The target is a C-type lysozyme inhibitor domain-containing protein from Vibrionaceae.

Target sequence: MKRLLGVTMSASLLAACASPLPHQYACEDGQVFGAMVMSDYALIHVNDAEYELPRIRSASGAQYELEDGSVGLYTKGDDAMLVVGDLSFRECTLSR

Starting nanobody binder, numbered sequentially: ELQLVESGGGLVQAGGSLTVSCAASGFTVSSRSTGWSRQAPGKERELVAGISISGSTRYADTVKGRFTISRDNAKNTLYLQMNSLKPEDTAMYYCARAQGMYFRLPTVDYWGQGTQVTVSG

Backbone model:
């Protein structure tokens, strides 16, 4: 399992002093997570943890997943699903 | 219109065999990780078998060696061959597809309606 603590400044969109990431997803049951989605990787900030997810090949949408599949971000347009281990963040929509 | 339609469930004697099928429409079965889960009364839904996009398979420890997952891309259909059935295998069996390379329950984005398998004796 890979976890990148403090890697927020590797993103080209710099926030002063770094967190949260520039985009927020709002999910069912009031869940939220932050993201920066790039063409070849995505950064995720959720529950005070950060993940860097490489892009994987997909038939539709943009998908990002750790090599072992334990953390994944699955996007299509403004919609997404995030899975961290056994936790699913479903029906997520980009807030802006 | 996305559909997963299971069939082939029924009543079978312990030690017997059964094949359940899942006809997929609205997507190509080989473009997604897919698999089977089951839910017995009063229990949580559990993974039974999965097949990755690349075709590698995985099984729950409780069915390993007895069950075989396969897919027929020409028929756009997923199968579960169940051998050496036990009363403990009695459950509603659900076909599913998931996001990502591997079939994992947290990443399931579509469930079939289920087909009942009942193992007696």
């Amino acid at each position: 399992m890979k976890r990148l603590l403090g890697v927020t400044m590797s993103a080209s969109l710099l926030a002063a002093c770094a967190s949260p990431l520039p985009h927020q997803y709002a999910c069912e049951d009031g869940q939220v997570f932050g993201a920066m989605v790039m063409s070849d990787y995505a950064l995720i900030h959720v529950n005070d943890a950060e993940y860097e997810l490489p892009r994987i090949r997909s038939a539709s949408g943009a998908q990002y997943e750790l090599e072992d599949g334990s953390v994944g971000l699955y996007t299509k347009g403004d919609d997404a699903m995030l899975v961290v281990g056994d936790l699913s963040f479903r029906e997520c929509t980009l807030s802006r | 219109e996305l559909q997963l339609v299971e069939s082939g469930g029924g009543l079978v004697q312990a030690g017997g065999s059964l094949t359940v099928s899942c006809a997929a429409s609205g997507f190509t079965v080989s473009s997604r990780s897919t698999g089977w889960s089951r839910q017995a009364p009063g229990k949580e839904r559990e993974l039974v078998a999965g097949i990755s996009i690349s075709g590698s398979t995985r099984y729950a420890d409780t069915v390993k060696g007895r069950f075989t997952i396969s897919r027929d891309n020409a028929k756009n259909t997923l199968y579960l061959q169940m051998n050496s059935l036990k009363p403990e295998d009695t459950a509603m069996y659900y076909c599913a597809r998931a996001q990502g390379m591997y079939f994992r329950l947290p990443t399931v984005d579509y469930w079939g309606q289920g087909t009942q398998v009942t193992v007696s004796g």

Nothing here was measured in a lab: all structures and binding outcomes are computational predictions.

## Mutant 1: positions 105 and 107

The starting binder, our first incumbent, receives p.Leu105Trp/p.Thr107Leu in its CDR3 loop. Leu105 grazes target Arg90, while Thr107 rests against target Tyr74 and Val83. The pair is expected to weaken the complex greatly. No reliable pose emerges; the added bulk may not fit, though neither mutation can be blamed alone.

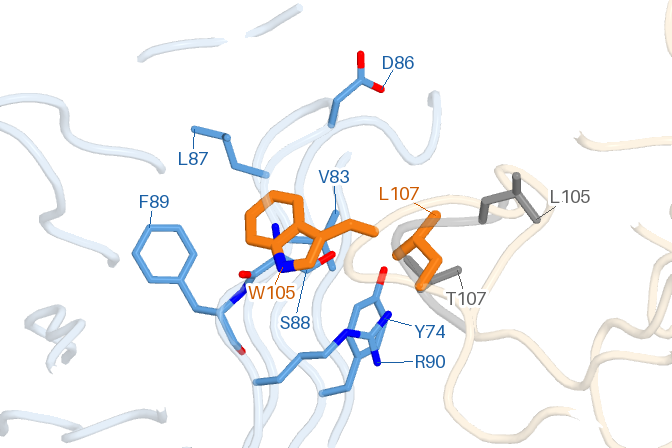
p.Leu105Trp/p.Thr107Leu overlaid on the incumbent's pose, with old side chains gray, new ones orange, and target residues, including Tyr74, Val83 and Arg90, blue. In every panel, a dashed line is a polar contact in that particular model; the discussion ignores those that don't recur across predictions.

## Mutant 2: positions 31 and 100

In p.Ser31Gly/p.Gly100Asp, the CDR1 serine being replaced brushes target Ala59, and the CDR3 glycine lightly touches target Ile56, Gln63, Glu65 and Tyr74. The prediction is strongly unfavorable. The binder's placement becomes uncertain, perhaps because Asp100 brings bulk and negative charge near target Glu65.

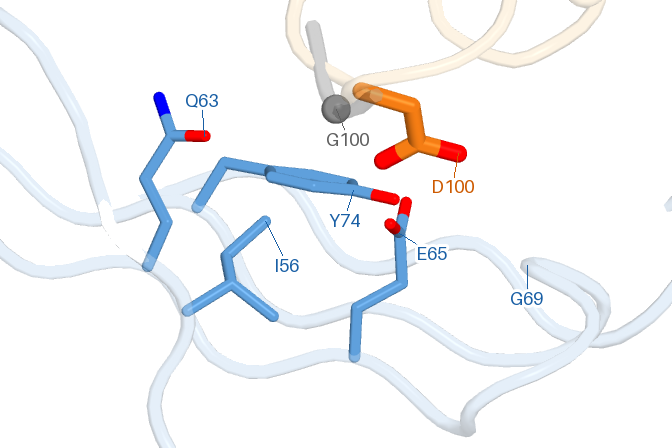
p.Gly100Asp overlaid on the incumbent's pose, near target Gln63, Glu65 and Tyr74.

## Mutant 3: positions 104 and 106

Next in CDR3 is p.Arg104Thr/p.Pro106Glu. Arg104 hydrogen-bonds to the backbone of target Gly69 and Gly85. Pro106 leans on target Asp86, and its backbone bonds to target Ser88 and Arg90. If these mutations go ahead, the incumbent is predicted to remain much the better binder. Without a dependable pose, lost arginine bonds and charge repulsion are only possible explanations.

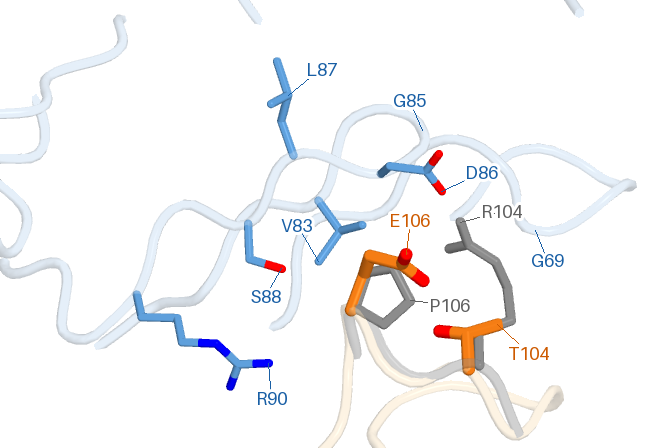
p.Arg104Thr/p.Pro106Glu overlaid on the incumbent's pose, near target Gly69, Gly85 and Asp86.

## Mutant 4: position 106

On its own, p.Pro106Ala removes the ring that lies against target Asp86. Compared with the incumbent, it produces looser predicted binding. The mutant has no clear pose. Proline restricts backbone motion, so it may hold CDR3 in shape for bonding to target Ser88 and Arg90.

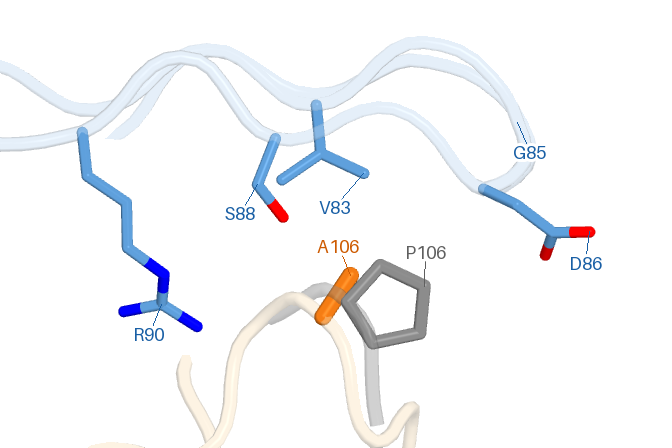
p.Pro106Ala beside target Asp86, Ser88 and Arg90.

## Mutant 5: position 31

In CDR1, p.Ser31Asp replaces the serine that just reaches target Ala59. The mutation appears beneficial to predicted binding, and this mutant becomes the incumbent. Asp31 settles against that alanine, suggesting that a slightly longer side chain meets the target loop better.

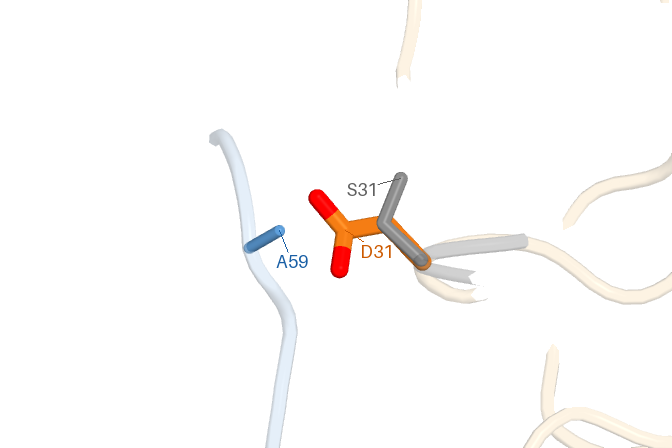
p.Ser31Asp beside target Ala59.

## Mutant 6: positions 53 and 99

The pair p.Ile53Ser/p.Gln99Leu spans CDR2 and CDR3. Ile53 has no lasting target contact; Gln99 hydrogen-bonds to target Gln63 and lies against target Tyr74 and Met81. The mutations are expected to strengthen the complex, and both carry forward.

Ser53 stays out of steady contact, while Leu99 keeps the packing, plausibly suiting those hydrophobic strand residues better. Binder Gly100 gains a backbone hydrogen bond to target Gln63, and binder Met101 gains packing against target Ile56 and Glu65. Neither mutation is tested alone, so the credit cannot be divided.

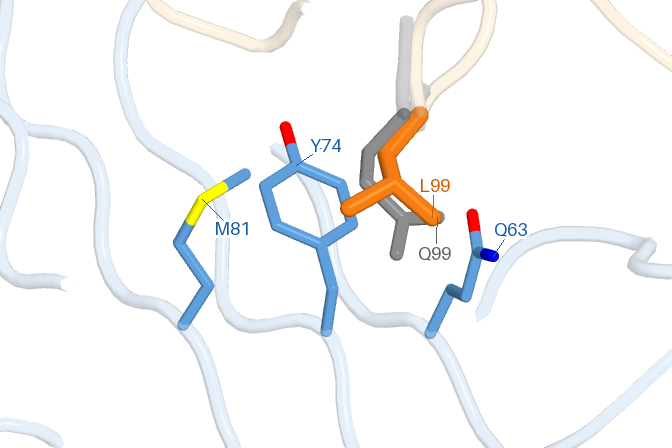
p.Gln99Leu beside target Gln63, Tyr74 and Met81.

## Mutant 7: position 106

Now p.Pro106Ala is applied to the updated incumbent, whose proline still contacts target Asp86, Ser88 and Arg90. The computed effect is unfavorable. Ala106 keeps the packing and both backbone bonds, so contacts do not explain the drop; lost rigidity might.

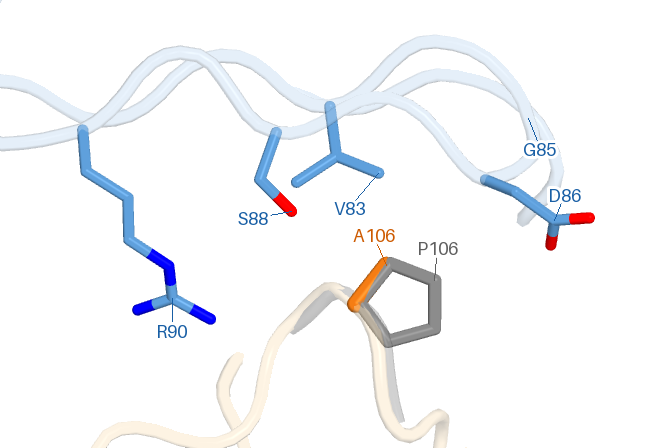
p.Pro106Ala with target Val83, Asp86, Ser88 and Arg90.

## Mutant 8: positions 101 and 106

With p.Met101Phe/p.Pro106Glu, that proline changes alongside Met101, which nestles against target Ile56, Glu65 and Glu67 and bonds to Glu65 through its backbone. Should both go ahead, the incumbent is predicted to stay the better binder.

Phe101 keeps the bond but loses the packing, and binder Tyr102 loses contacts with target Glu67 and Gly69. Glu106 retains proline's contacts and adds target Val83, but puts negative charge near target Asp86. Either disturbance could be responsible.

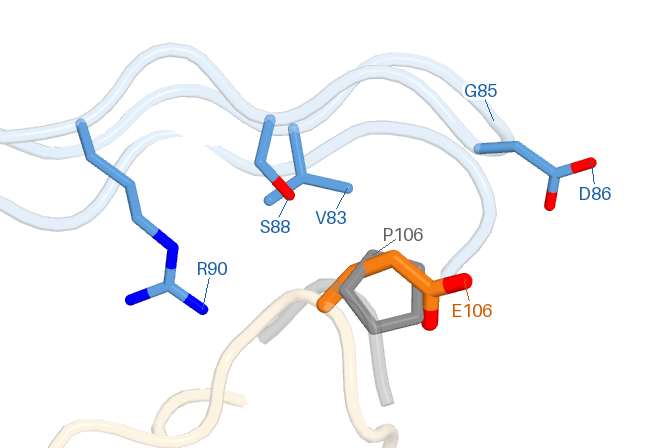
p.Pro106Glu beside target Val83 and Asp86.

## Mutant 9: positions 102 and 105

The mutations p.Tyr102Asp/p.Leu105Arg also sit in CDR3. Tyr102 hydrogen-bonds to the backbone of target Glu67 and covers target Asp68 and Gly69; Leu105 skims target Arg90. Relative to the incumbent, modelled binding is far looser. No trustworthy pose results. One plausible cause is trading an aromatic ring for negative charge beside an acidic target loop.

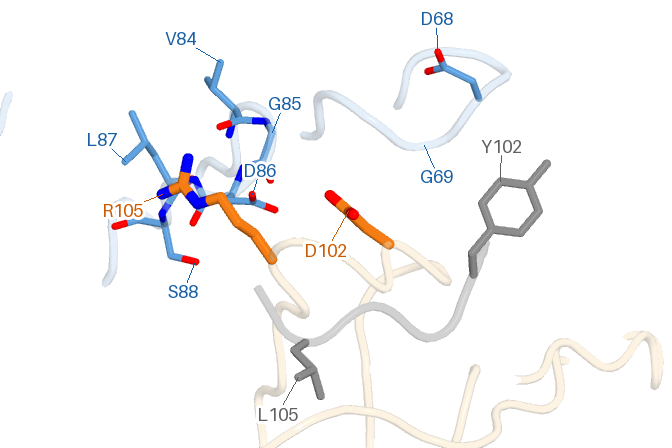
p.Tyr102Asp/p.Leu105Arg overlaid on the incumbent's pose, near target Asp68, Gly69 and Asp86.

## Mutant 10: position 109

Late in CDR3, p.Asp109Ser replaces an aspartate with no persistent target contact. It appears highly detrimental to predicted binding. Ser109 has no such contact either, leaving the result unexplained by the interface. The aspartate may support the loop's shape or attract target Arg90 from a distance.

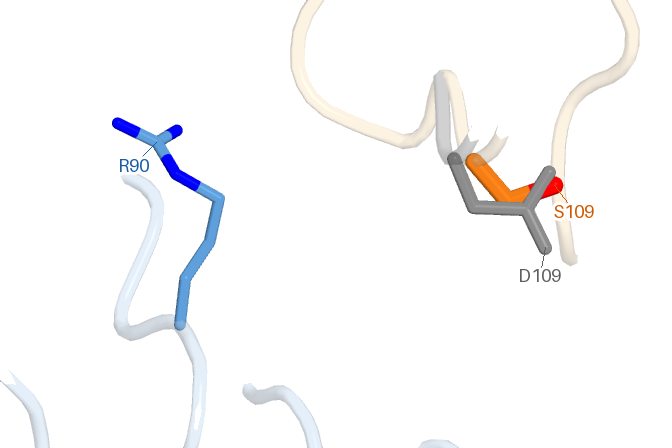
p.Asp109Ser with target Arg90.

## Mutant 11: position 104

The single mutation p.Arg104Asn replaces the arginine that bridges the backbone of target Gly69 and Gly85. It is expected to weaken the complex severely. Asn104 makes no stable target contact, and binder Pro106 stops packing against target Asp86. Asparagine probably lacks the reach and charge to engage these two acidic loops.

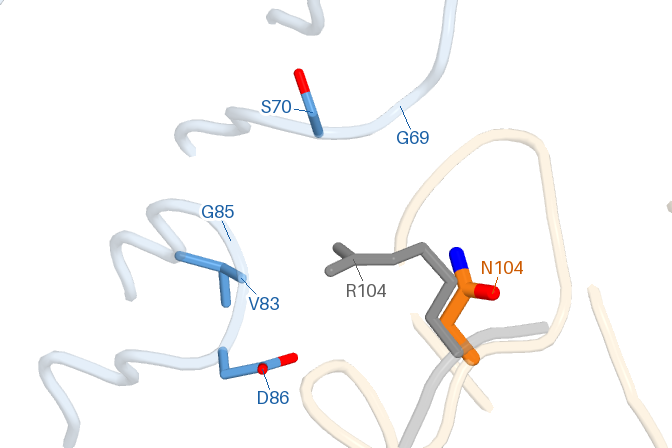
p.Arg104Asn with target Gly69, Gly85 and Asp86.

## Mutant 12: positions 101 and 106

In p.Met101Arg/p.Pro106Glu, the outgoing methionine lies against target Ile56, Glu65 and Glu67, and the proline against target Asp86. The prediction is essentially no effect, so the incumbent stays.

Arg101 keeps its backbone bond and the packing against target Ile56, adding a salt bridge to target Glu65 and a hydrogen bond to target Leu66's backbone. Glu106 again sits near the like charge of target Asp86. Arginine outdoes phenylalanine in this otherwise identical background, and may be offsetting a cost from Glu106.

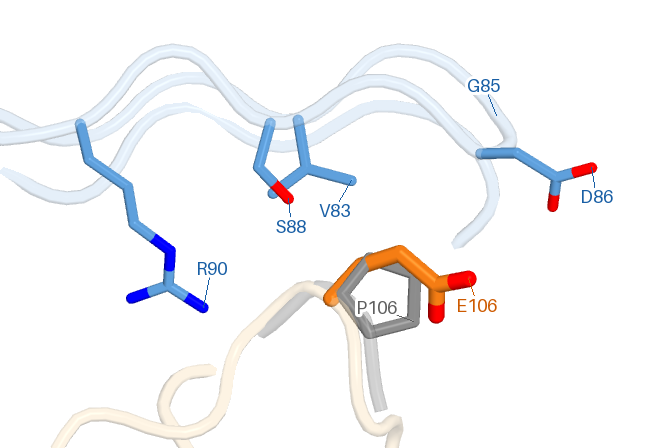
p.Pro106Glu with target Val83, Asp86, Ser88 and Arg90.

## Mutant 13: positions 99 and 100

Next comes p.Leu99Trp/p.Gly100His. Leu99 rests on target Tyr74 and Met81, and Gly100's backbone bonds to target Gln63. If the pair goes ahead, the incumbent is predicted to be the better binder by far. The mutant cannot be placed reliably, possibly because two large rings crowd the target's strands.

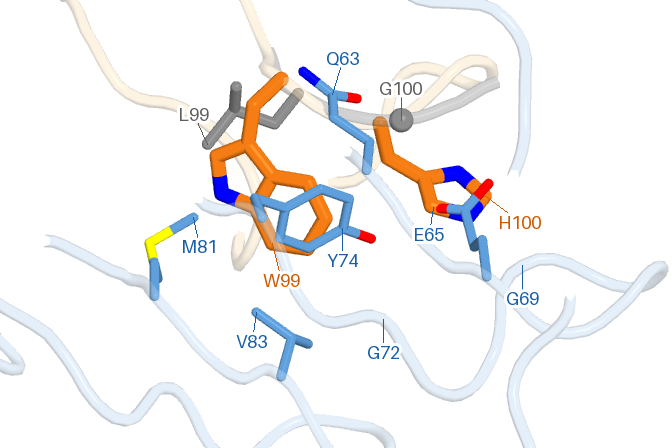
p.Leu99Trp/p.Gly100His overlaid on the incumbent's pose, near target Gln63, Tyr74 and Met81.

## Mutant 14: position 107

With p.Thr107Val, a methyl replaces the hydroxyl of the threonine touching target Tyr74 and Val83. Against the incumbent, this produces much looser computed binding. Val107 keeps both contacts, though binder Pro106 loses its packing against target Asp86. Since the side chains are similar in shape, the hydroxyl may help organize CDR3.

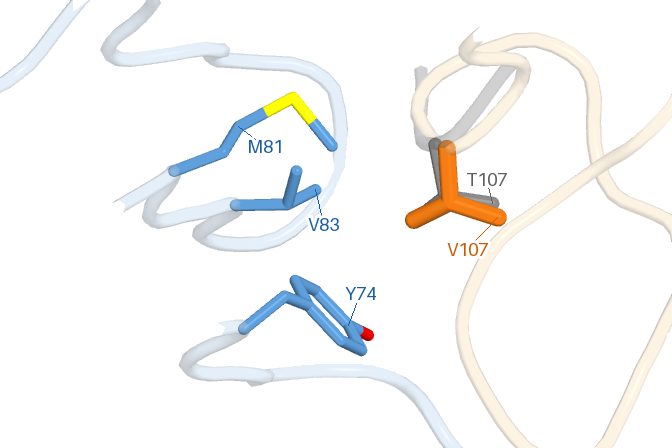
p.Thr107Val beside target Tyr74, Met81 and Val83.

## Mutant 15: positions 31 and 104

The pair p.Asp31Asn/p.Arg104His changes the aspartate resting on target Ala59 and the arginine bonded to target Gly69 and Gly85. It appears very detrimental to modelled binding. Asn31 loses steady contact, and His104 only brushes target Gly69. The result fits a need for arginine's reach, although both mutations may contribute.

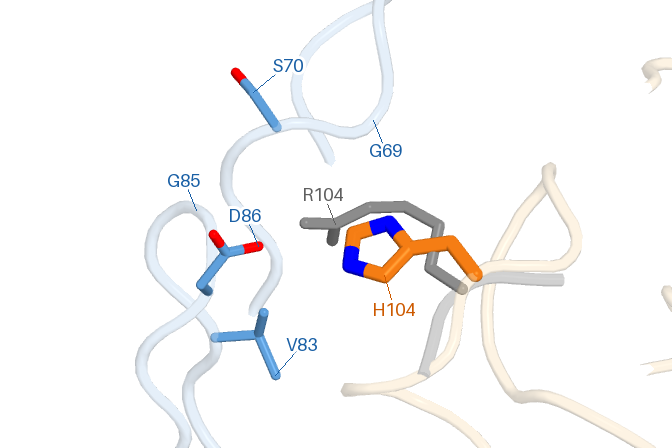
p.Arg104His with target Gly69, Gly85 and Asp86.

## Mutant 16: position 32

In CDR1, p.Arg32Tyr replaces an arginine with no consistent target contact. It is expected to strengthen the complex, and joins the incumbent. Tyr32 only grazes target Ala59 and Ser60. Its ring may complement that loop, but such light contact does not fully explain the gain.

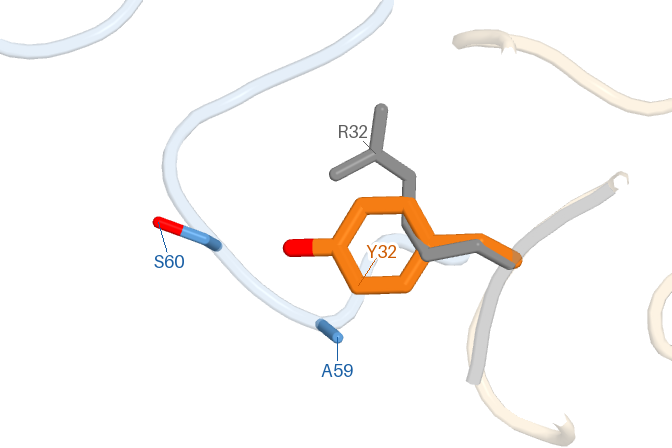
p.Arg32Tyr beside target Ala59 and Ser60.

## Mutant 17: positions 104 and 109

In p.Arg104Gln/p.Asp109Tyr, the arginine bridging target Gly69 and Gly85 changes along with Asp109, which now lightly touches target Arg90. The predicted effect is strongly unfavorable. No convincing pose emerges; the loss is consistent with the single mutations at both positions.

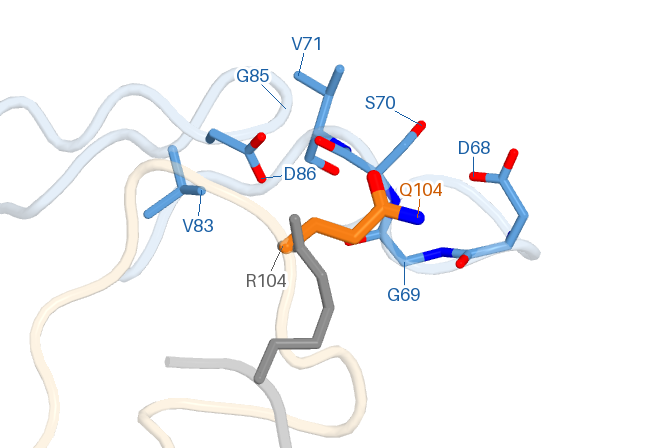
p.Arg104Gln overlaid on the incumbent's pose, near target Gly69, Gly85 and Asp86.

## What this target wants

The best design carries p.Ser31Asp/p.Arg32Tyr/p.Ile53Ser/p.Gln99Leu. It has a confidently modelled interface and is predicted to bind far better than the start.

Final sequence: ELQLVESGGGLVQAGGSLTVSCAASGFTVSDYSTGWSRQAPGKERELVAGISSSGSTRYADTVKGRFTISRDNAKNTLYLQMNSLKPEDTAMYYCARALGMYFRLPTVDYWGQGTQVTVSG

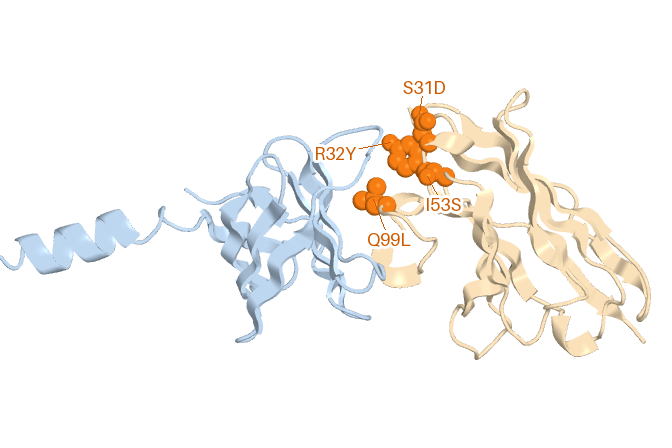
The final complex, with the target pale blue, the binder pale orange, and side chains that differ from the start as orange spheres.

The predictions favor an interface carried by CDR3. Against the target's strands, they favor medium-sized, hydrophobic Leu99 (introduced with Ser53), tiny Gly100 and hydroxyl-bearing Thr107. Toward its acidic loops, they favor long, flexible Met101 (arginine is a possible alternative), aromatic Tyr102 and long, positive Arg104. Binder Pro106 and Val108 supply backbone hydrogen bonds, and Asp109 matters despite scant contact. In CDR1, Asp31 and Tyr32 are preferred beside target Ala59.

The predictions argue against shortening binder Arg104, removing Pro106's ring or Thr107's hydroxyl, and neutralizing Asp109. Large rings at binder positions 99 and 100, and acids at 100, 102 or 106, also look risky, though that evidence comes only from paired mutations.